A proline flanked by two glycines sits in a loop at one edge of this site, offering a small nonpolar ring to whatever lies against it. Beside it runs a leucine-rich strand that leads into a second proline and an aspartate. The target is a HypC/HybG/HupF family hydrogenase formation chaperone from a Geodermatophilaceae bacterium, and the binder is a 118-residue nanobody.

Target: MCLTVPGQILGLAPDSLGQVALVDVIGVSRRVNVGTLDDEQQVGPGDWILIHMGCALAKIDETEATRLLGSLTPGSHPGSSADPR

Starting binder: QVQLVESGGGLVQPGGSLRLSCVDSRSISSFSAMNWYRQAPGKERELVAALFSNGVAEYADSVKGRFTISRDNAKNTVYLQMRDLKPEDTAVYYCNLWLPGSNRRTPWGQGTQVTVSS

In silico complex, binder last:
């Protein structure tokens, strides 16, 4: 419900007044409100964003997106279950 | 920078067909998202068809099933095939890119006029 996930921008959705993008989220296309992003965030197709409750929160780079996706594996910290098996 | 040229408009009877073209004077990145907009007199410009960077297309409800967007990479051209045209499709049609790594769109071109009238 309150999950924050990375997604990769695909393009603008028609009928959205320029406020909704189609975003690839772990292989599934989702409609995401990107109306909170502006020119200073410099996002476009192929870029990664953080998504919360159907809205874009921020641009992130691919390294950060990969790290966040990897952190969805069980086991957190120490004893270091960083191996994604 | 990127310059887009629209063409293919004209006068057509209701029920007719037209194919619009959008040609990039430079190679369009395959990662760009291409959009077709239209603007009727006295109305706001609206996005009617989008070809996403992954090759998927979506359409406004008002044109779904009648319009088809496609790309010919060998010609650096994006098409909007319009079928079963109606008087409410009368507008100037514009193509535009959403550029990778940028919240900016290409500048609007002159557009191409489509007039559907008996």

Residues are numbered sequentially along each chain, not by an antibody scheme. However plausible they look, all the structures and binding effects here were computed, not measured.

At the start, the binder's CDR2 lay along the target's Leu10–Leu12 strand and reached Pro14, while CDR1 and CDR3 met the loop holding that glycine-flanked proline, Pro45. A script chose each step's substitutions and applied them to the working design, the best so far.

## Step 1: Gly101 and Arg104

Gly101→Glu and Arg104→Ser changed CDR3, where the glycine backbone had hydrogen-bonded to the target's Asp47 and the arginine had grazed Gln42. The variant was predicted to match the working design, which stayed in place.

Glu101 found no steady partner, and Ser104 brushed Pro45. The pose shifted, trading binder contacts with both prolines for new ones with the target's Leu10 and Leu22. Gains and losses may have cancelled.

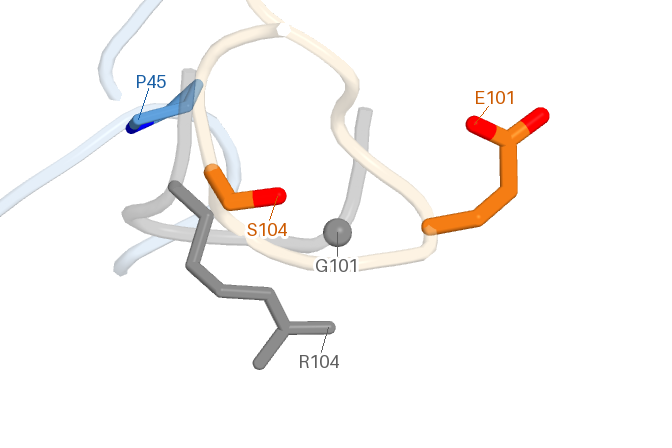
Gly101→Glu and Arg104→Ser with the target's Pro45, the old binder laid onto the new pose; old side chains are gray, new ones orange and target residues blue. These views use one predicted model apiece and draw its polar contacts as dashes; the text counts only contacts that most of the models share.

## Step 2: Val56, Glu58 and Trp98

Next came Val56→Leu, Glu58→Asp and Trp98→Tyr. Val56 had no steady contact, while Glu58 touched the target's Pro14 and Leu22 and formed a salt bridge with Arg31. Trp98, in CDR3, spread from the leucine strand to Pro45 and hydrogen-bonded to the Val43 backbone. The predicted interaction was strengthened, and this became the working design.

In a shifted pose, Leu56 grazed Leu22 and Ser29, Asp58 kept Pro14 and the salt bridge, and Tyr98 rested only on Pro45, joined by the binder's Ser32. Aromatic rings stack well against proline, but the lost contacts make the gain hard to explain, and no single substitution can claim it.

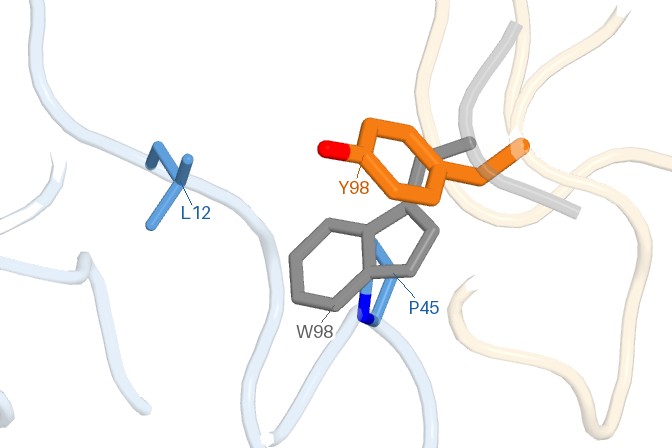
Trp98→Tyr with the target's Leu12 and Pro45, the old binder laid onto the new pose.

## Step 3: Ala33, Asp58 and Ser102

Ala33→Ser and Ser102→Val altered residues that touched the target's Pro45, the latter only lightly, and Asp58→Tyr replaced the partner of Pro14 and Arg31. Engagement was expected to be impaired, so the variant was dropped.

It could not be placed reliably on the target. Losing the acid beside Arg31, or putting a hydroxyl against the proline ring, might account for that.

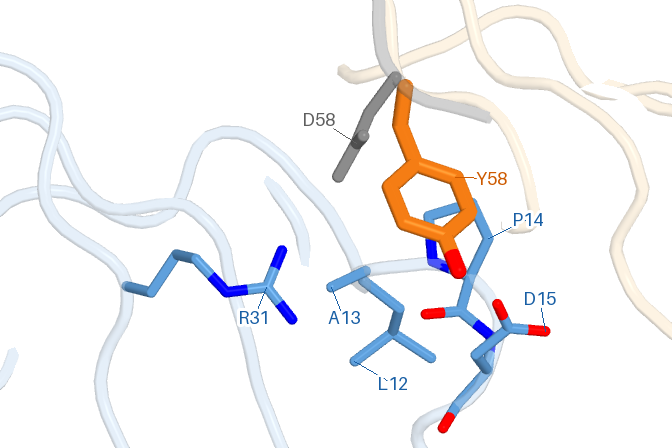
Asp58→Tyr with the target's Leu12, Ala13, Pro14, Asp15 and Arg31, laid onto the earlier pose.

## Step 4: Asn54, Leu56 and Asp58

Asn54→Lys, Leu56→Val and Asp58→Trp all fell in CDR2. Asn54 had leaned on the target's Leu10, Leu56 had skimmed Leu22 and Ser29, and Asp58 had met Pro14 and Arg31. Computationally, this binder bound far less favorably and was set aside.

Its position was uncertain. Valine had served at 56 originally, so suspicion falls more on the added positive charge and on another large ring at 58.

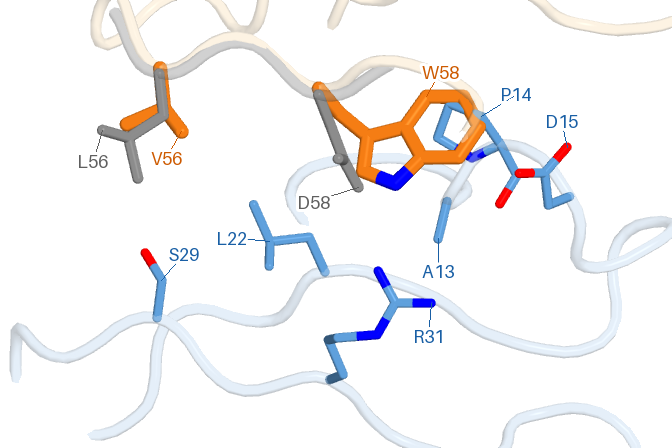
Asp58→Trp and Leu56→Val with the target's Ala13, Pro14, Asp15, Leu22, Ser29 and Arg31, laid onto the earlier pose.

## Step 5: Ser32, Phe52 and Asp58

This step combined Ser32→Phe, Phe52→Trp and Asp58→Ser. Ser32 had touched the target's Pro45, Phe52 had covered Leu10, Gly11 and Leu22, and Asp58 still paired with Arg31. Together they were a large predicted loss and were discarded.

No dependable pose emerged. Gly11 has no side chain, so a flat ring can lie close to the strand there, but tryptophan may have been too wide. The added bulk at 32 and the missing acid are also candidates.

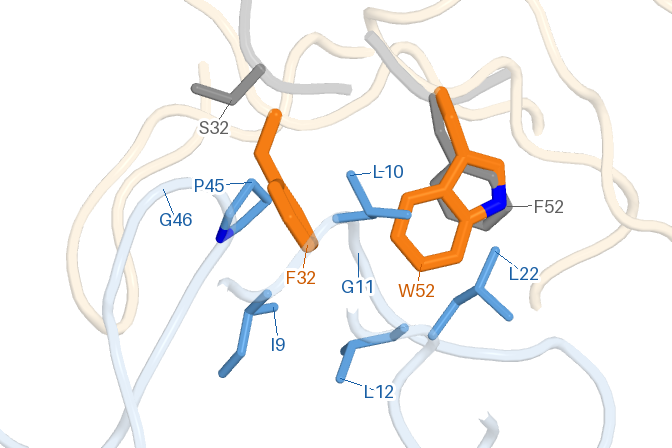
Phe52→Trp and Ser32→Phe with the target's Ile9–Leu12, Leu22, Pro45 and Gly46, laid onto the earlier pose.

## Step 6: Ser53 and Tyr59

Ser53→Arg and Tyr59→Asn replaced CDR2 residues in slight contact with the target's Leu10 and Pro14, respectively. The model expected binding to rise, and both were carried forward.

Arg53 restored a backbone-to-backbone hydrogen bond with Leu10 that had been lost in step 2, and lay against Leu10, Pro45 and Gly46. It formed no salt bridge, so its length may have mattered more than its charge, letting it span strand and loop. Asn59 only brushed Pro14 and Asp15. Elsewhere in the binder, Ala50 regained Pro14 and Ser32 left Pro45. Arginine is the likelier contributor, though it was never tested alone.

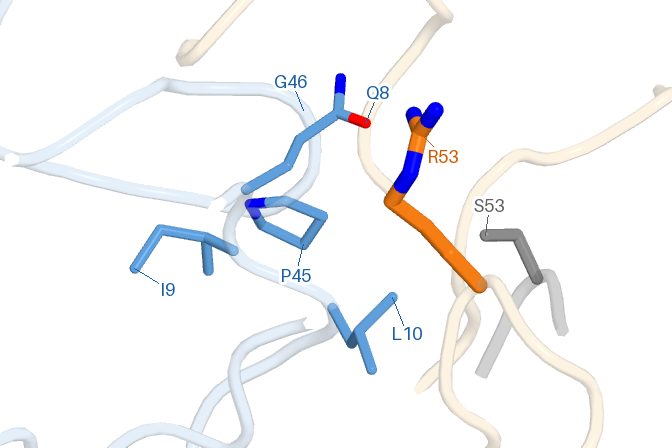
Ser53→Arg with the target's Gln8, Ile9, Leu10, Pro45 and Gly46.

## Step 7: Ala33, Ala50 and Asp58

Ala33→Gln, Ala50→Pro and Asp58→Glu changed residues resting on the target's prolines: Ala33 on Pro45, the others on Pro14, with Asp58 also bridging to Arg31. This binder was predicted to underperform the working design by a wide margin and was not kept.

The pose moved. Gln33 left Pro45 for Gly11 and a hydrogen bond to the Leu12 backbone, and Pro50 stayed on Pro14. Glu58 had no steady contact, and the binder's Asp61 lost its backbone hydrogen bond to Asp15. Since glutamate had reached Arg31 in the starting design, the longer side chain at 33 or the rigid proline may have displaced the binder.

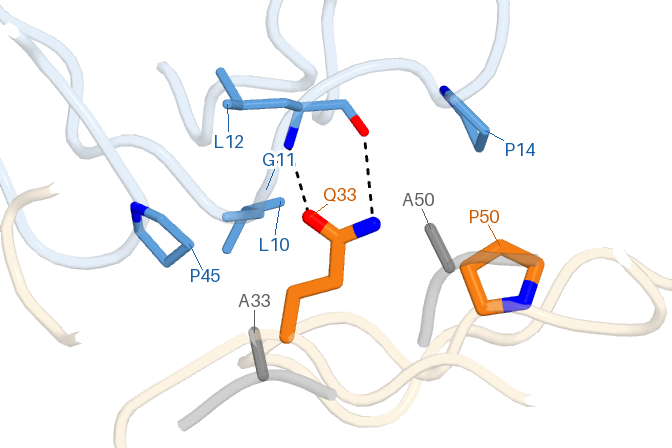
Ala33→Gln and Ala50→Pro with the target's Leu10, Gly11, Leu12, Pro14 and Pro45.

## Step 8: Phe52 and Arg53

Phe52→Gln and Arg53→Tyr replaced the neighbors that together covered the target's Leu10, Gly11, Leu22, Pro45 and Gly46. The modelled interaction was greatly weakened, and the working design stood.

The variant's placement was unresolved. A polar amide is probably a poor cover for leucines, and a stiff ring may not follow arginine's path.

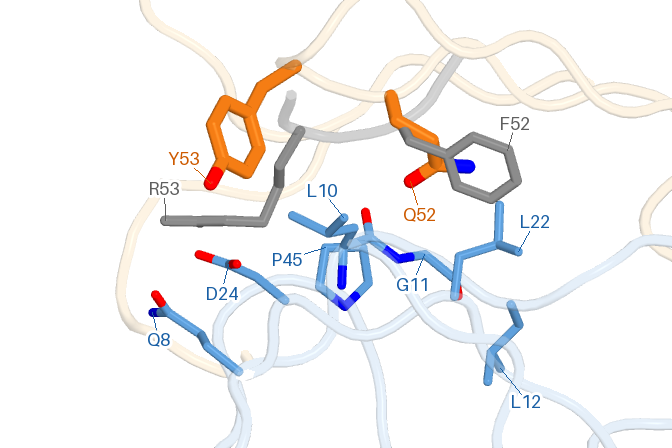
Arg53→Tyr and Phe52→Gln with the target's Gln8, Leu10, Gly11, Leu12, Leu22, Asp24 and Pro45.

## Step 9: Arg53, Tyr98 and Asn103

Arg53→Ser and Tyr98→Trp restored starting residues at positions touching the target's Pro45, while Asn103→Leu replaced a residue hydrogen-bonded to the Gln42 backbone. Engagement was expected to be severely impaired, and none was retained.

No trustworthy arrangement was found. Ser53 and Trp98 had coexisted in the starting interface, so the result may reflect undoing earlier gains, losing the polar side chain at 103, or both.

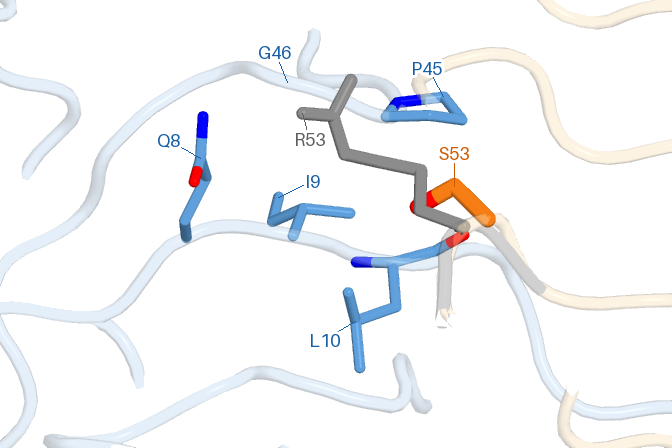
Arg53→Ser with the target's Gln8, Ile9, Leu10, Pro45 and Gly46.

## Step 10: Ala57, Pro100 and Thr106

Ala57→Thr in CDR2, with Pro100→Ser and Thr106→Ala in CDR3, changed residues that had no steady contact with the target. Computationally, the variant bound more favorably, and it became the working design.

The new residues made no steady contact either, so the contacts do not explain the gain. Removing a proline might have let CDR3 settle differently, but that is conjecture.

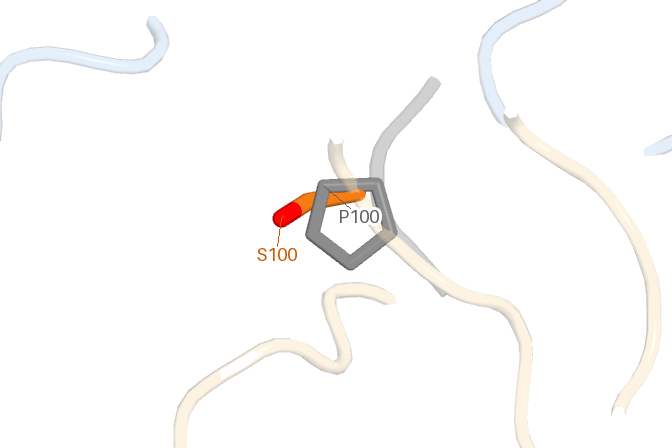
Pro100→Ser, with no target residue close enough to be drawn.

## Step 11: Phe52 and Tyr98

Phe52→Ile and Tyr98→Arg replaced the ring over the target's Leu10, Gly11 and Leu22 and the ring on Pro45. The pair was a heavy predicted loss and was rejected.

The model could not settle on a pose. Isoleucine is hydrophobic but branched, and arginine is charged and flexible, so either may have lacked the broad nonpolar face a ring supplied.

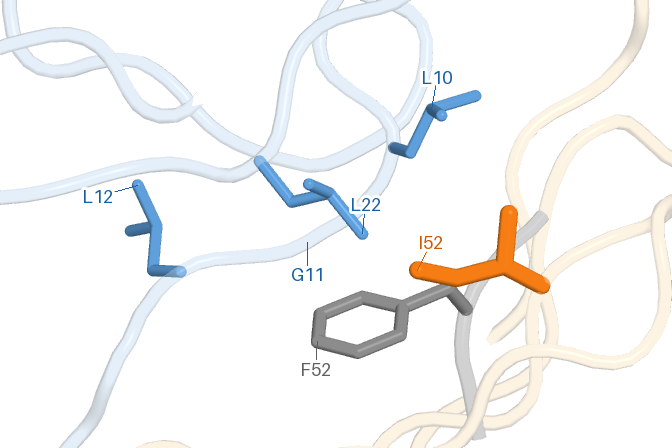
Phe52→Ile with the target's Leu10, Gly11, Leu12 and Leu22.

## Step 12: Ala33, Arg53 and Asn54

Ala33→Ile came with Arg53→Phe and Asn54→Tyr. Ala33 touched the target's Pro45, Arg53 spanned Leu10 and the proline loop, and Asn54 lay on Leu10, by now also hydrogen-bonding to Ser29. The model expected binding to fall steeply, so the working design was unchanged.

The binder's position was again doubtful. Bulky hydrophobic groups may have crowded a surface that offered them no deep pocket.

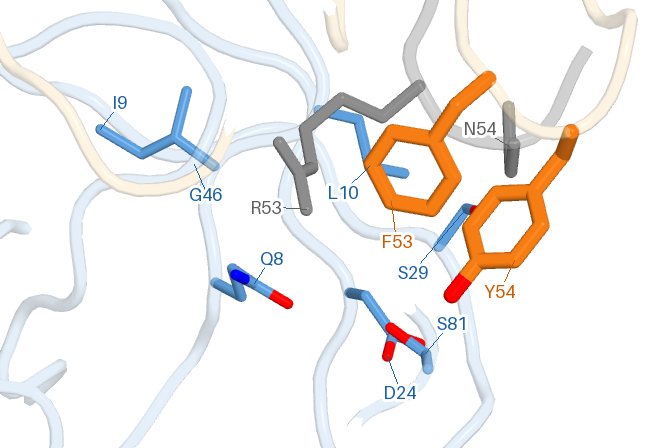
Arg53→Phe and Asn54→Tyr with the target's Gln8, Ile9, Leu10, Asp24, Ser29, Gly46 and Ser81, laid onto the earlier pose.

## Step 13: Ala33, Phe52 and Asn54

Ala33→Leu changed a contact with the target's Pro45, while Phe52→Asp and Asn54→Asp changed two with Leu10. This binder was predicted to fall far short of the working design and was dropped.

It had no credible pose. Burying carboxylates against leucine would be costly, and the larger residue at 33 may have added strain.

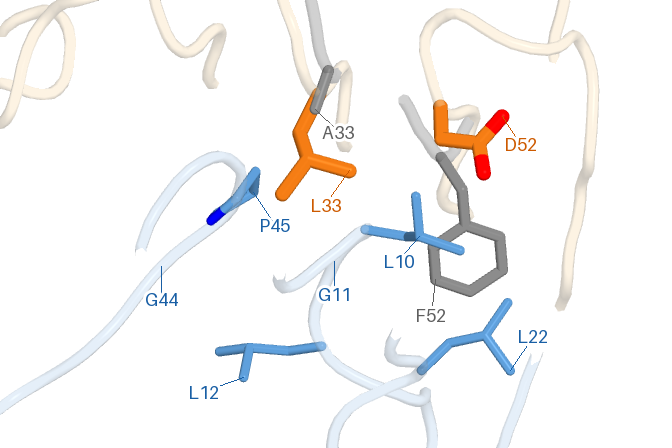
Phe52→Asp and Ala33→Leu with the target's Leu10, Gly11, Leu12, Leu22, Gly44 and Pro45, laid onto the earlier pose.

## Step 14: Ala33, Phe52 and Tyr98

Ala33→Ile and Tyr98→Thr replaced residues on the target's Pro45, and Phe52→Leu replaced the ring on the leucine strand. The computed interaction was much weakened, and the variant was left behind.

Its placement remained unclear. As in step 11, both rings were gone, suggesting that hydrophobicity at 52 may not be enough without the matching shapes.

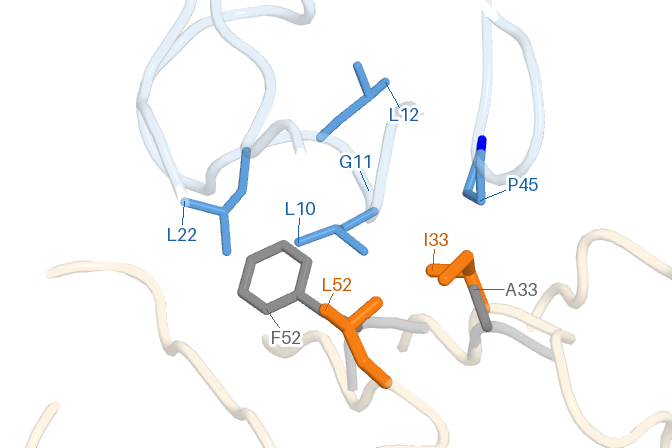
Phe52→Leu and Ala33→Ile with the target's Leu10, Gly11, Leu12, Leu22 and Pro45, laid onto the earlier pose.

## Step 15: Leu56, Asp58 and Asn59

This step made Leu56→Asn, Asp58→Phe and Asn59→Met. Leu56 had grazed the target's Leu22 and Ser29, and the other two had touched Pro14, Asn59 only lightly. Engagement was expected to suffer badly, and the substitutions were not adopted.

No reliable complex resulted. Asp58 no longer showed its salt bridge in the working design, so the third aromatic tried here may have been a problem of size more than charge.

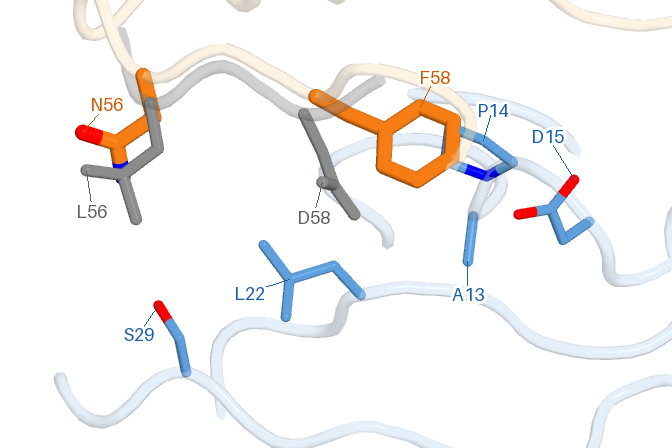
Asp58→Phe and Leu56→Asn with the target's Ala13, Pro14, Asp15, Leu22 and Ser29, laid onto the earlier pose.

## Step 16: Asn54 and Asn59

Asn54→Leu replaced the residue touching the target's Leu10 and Ser29, and Asn59→Leu the one skimming Pro14. Computationally, the variant bound far less favorably and was discarded.

Its pose could not be pinned down. Leucine is close to asparagine in size but cannot make its side-chain hydrogen bonds, which may have supported both the Ser29 contact and the shape of CDR2.

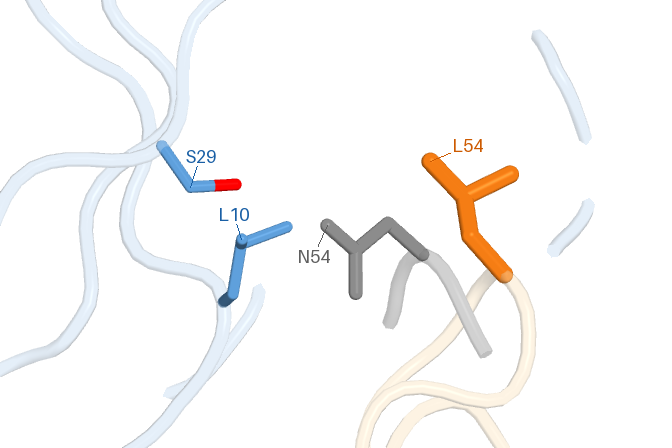
Asn54→Leu with the target's Leu10 and Ser29.

## What this target wants

The best design overall came from step 10. It carried Ser53→Arg, Val56→Leu, Ala57→Thr, Glu58→Asp, Tyr59→Asn, Trp98→Tyr, Pro100→Ser and Thr106→Ala, and was predicted to bind far better than the start, with moderate confidence in its interface.

Final binder: QVQLVESGGGLVQPGGSLRLSCVDSRSISSFSAMNWYRQAPGKERELVAALFRNGLTDNADSVKGRFTISRDNAKNTVYLQMRDLKPEDTAVYYCNLYLSGSNRRAPWGQGTQVTVSS

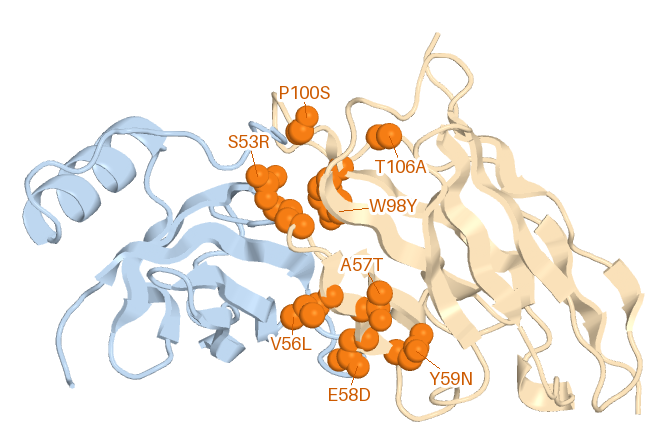
The whole final complex, with the target pale blue, the binder pale orange and side chains that differ from the start as orange spheres.

The predictions favor a binder that covers the leucine strand and both prolines. On the binder, that means a flat Phe52 over the target's Leu10, Gly11 and Leu22, and a long, flexible Arg53 reaching from Leu10 to Pro45 and Gly46 while its backbone pairs with the strand. Around the target's Pro45, they favor a small Ala33 and an aromatic Tyr98. At Pro14, they favor a short Asp58 alongside framework Leu47, which also touches Leu12.

Polar contacts line the edges: binder Asn54 bonds to Ser29, Asn103 to the Gly46 backbone, and Asp61 to Asp15 through a backbone hydrogen bond, despite their like charges.

The predictions disfavor enlarging binder position 33, replacing Phe52 or Asn54, and putting aromatic rings at 53 or 58. Every substitution came with others, so these are patterns across variants and not isolated effects.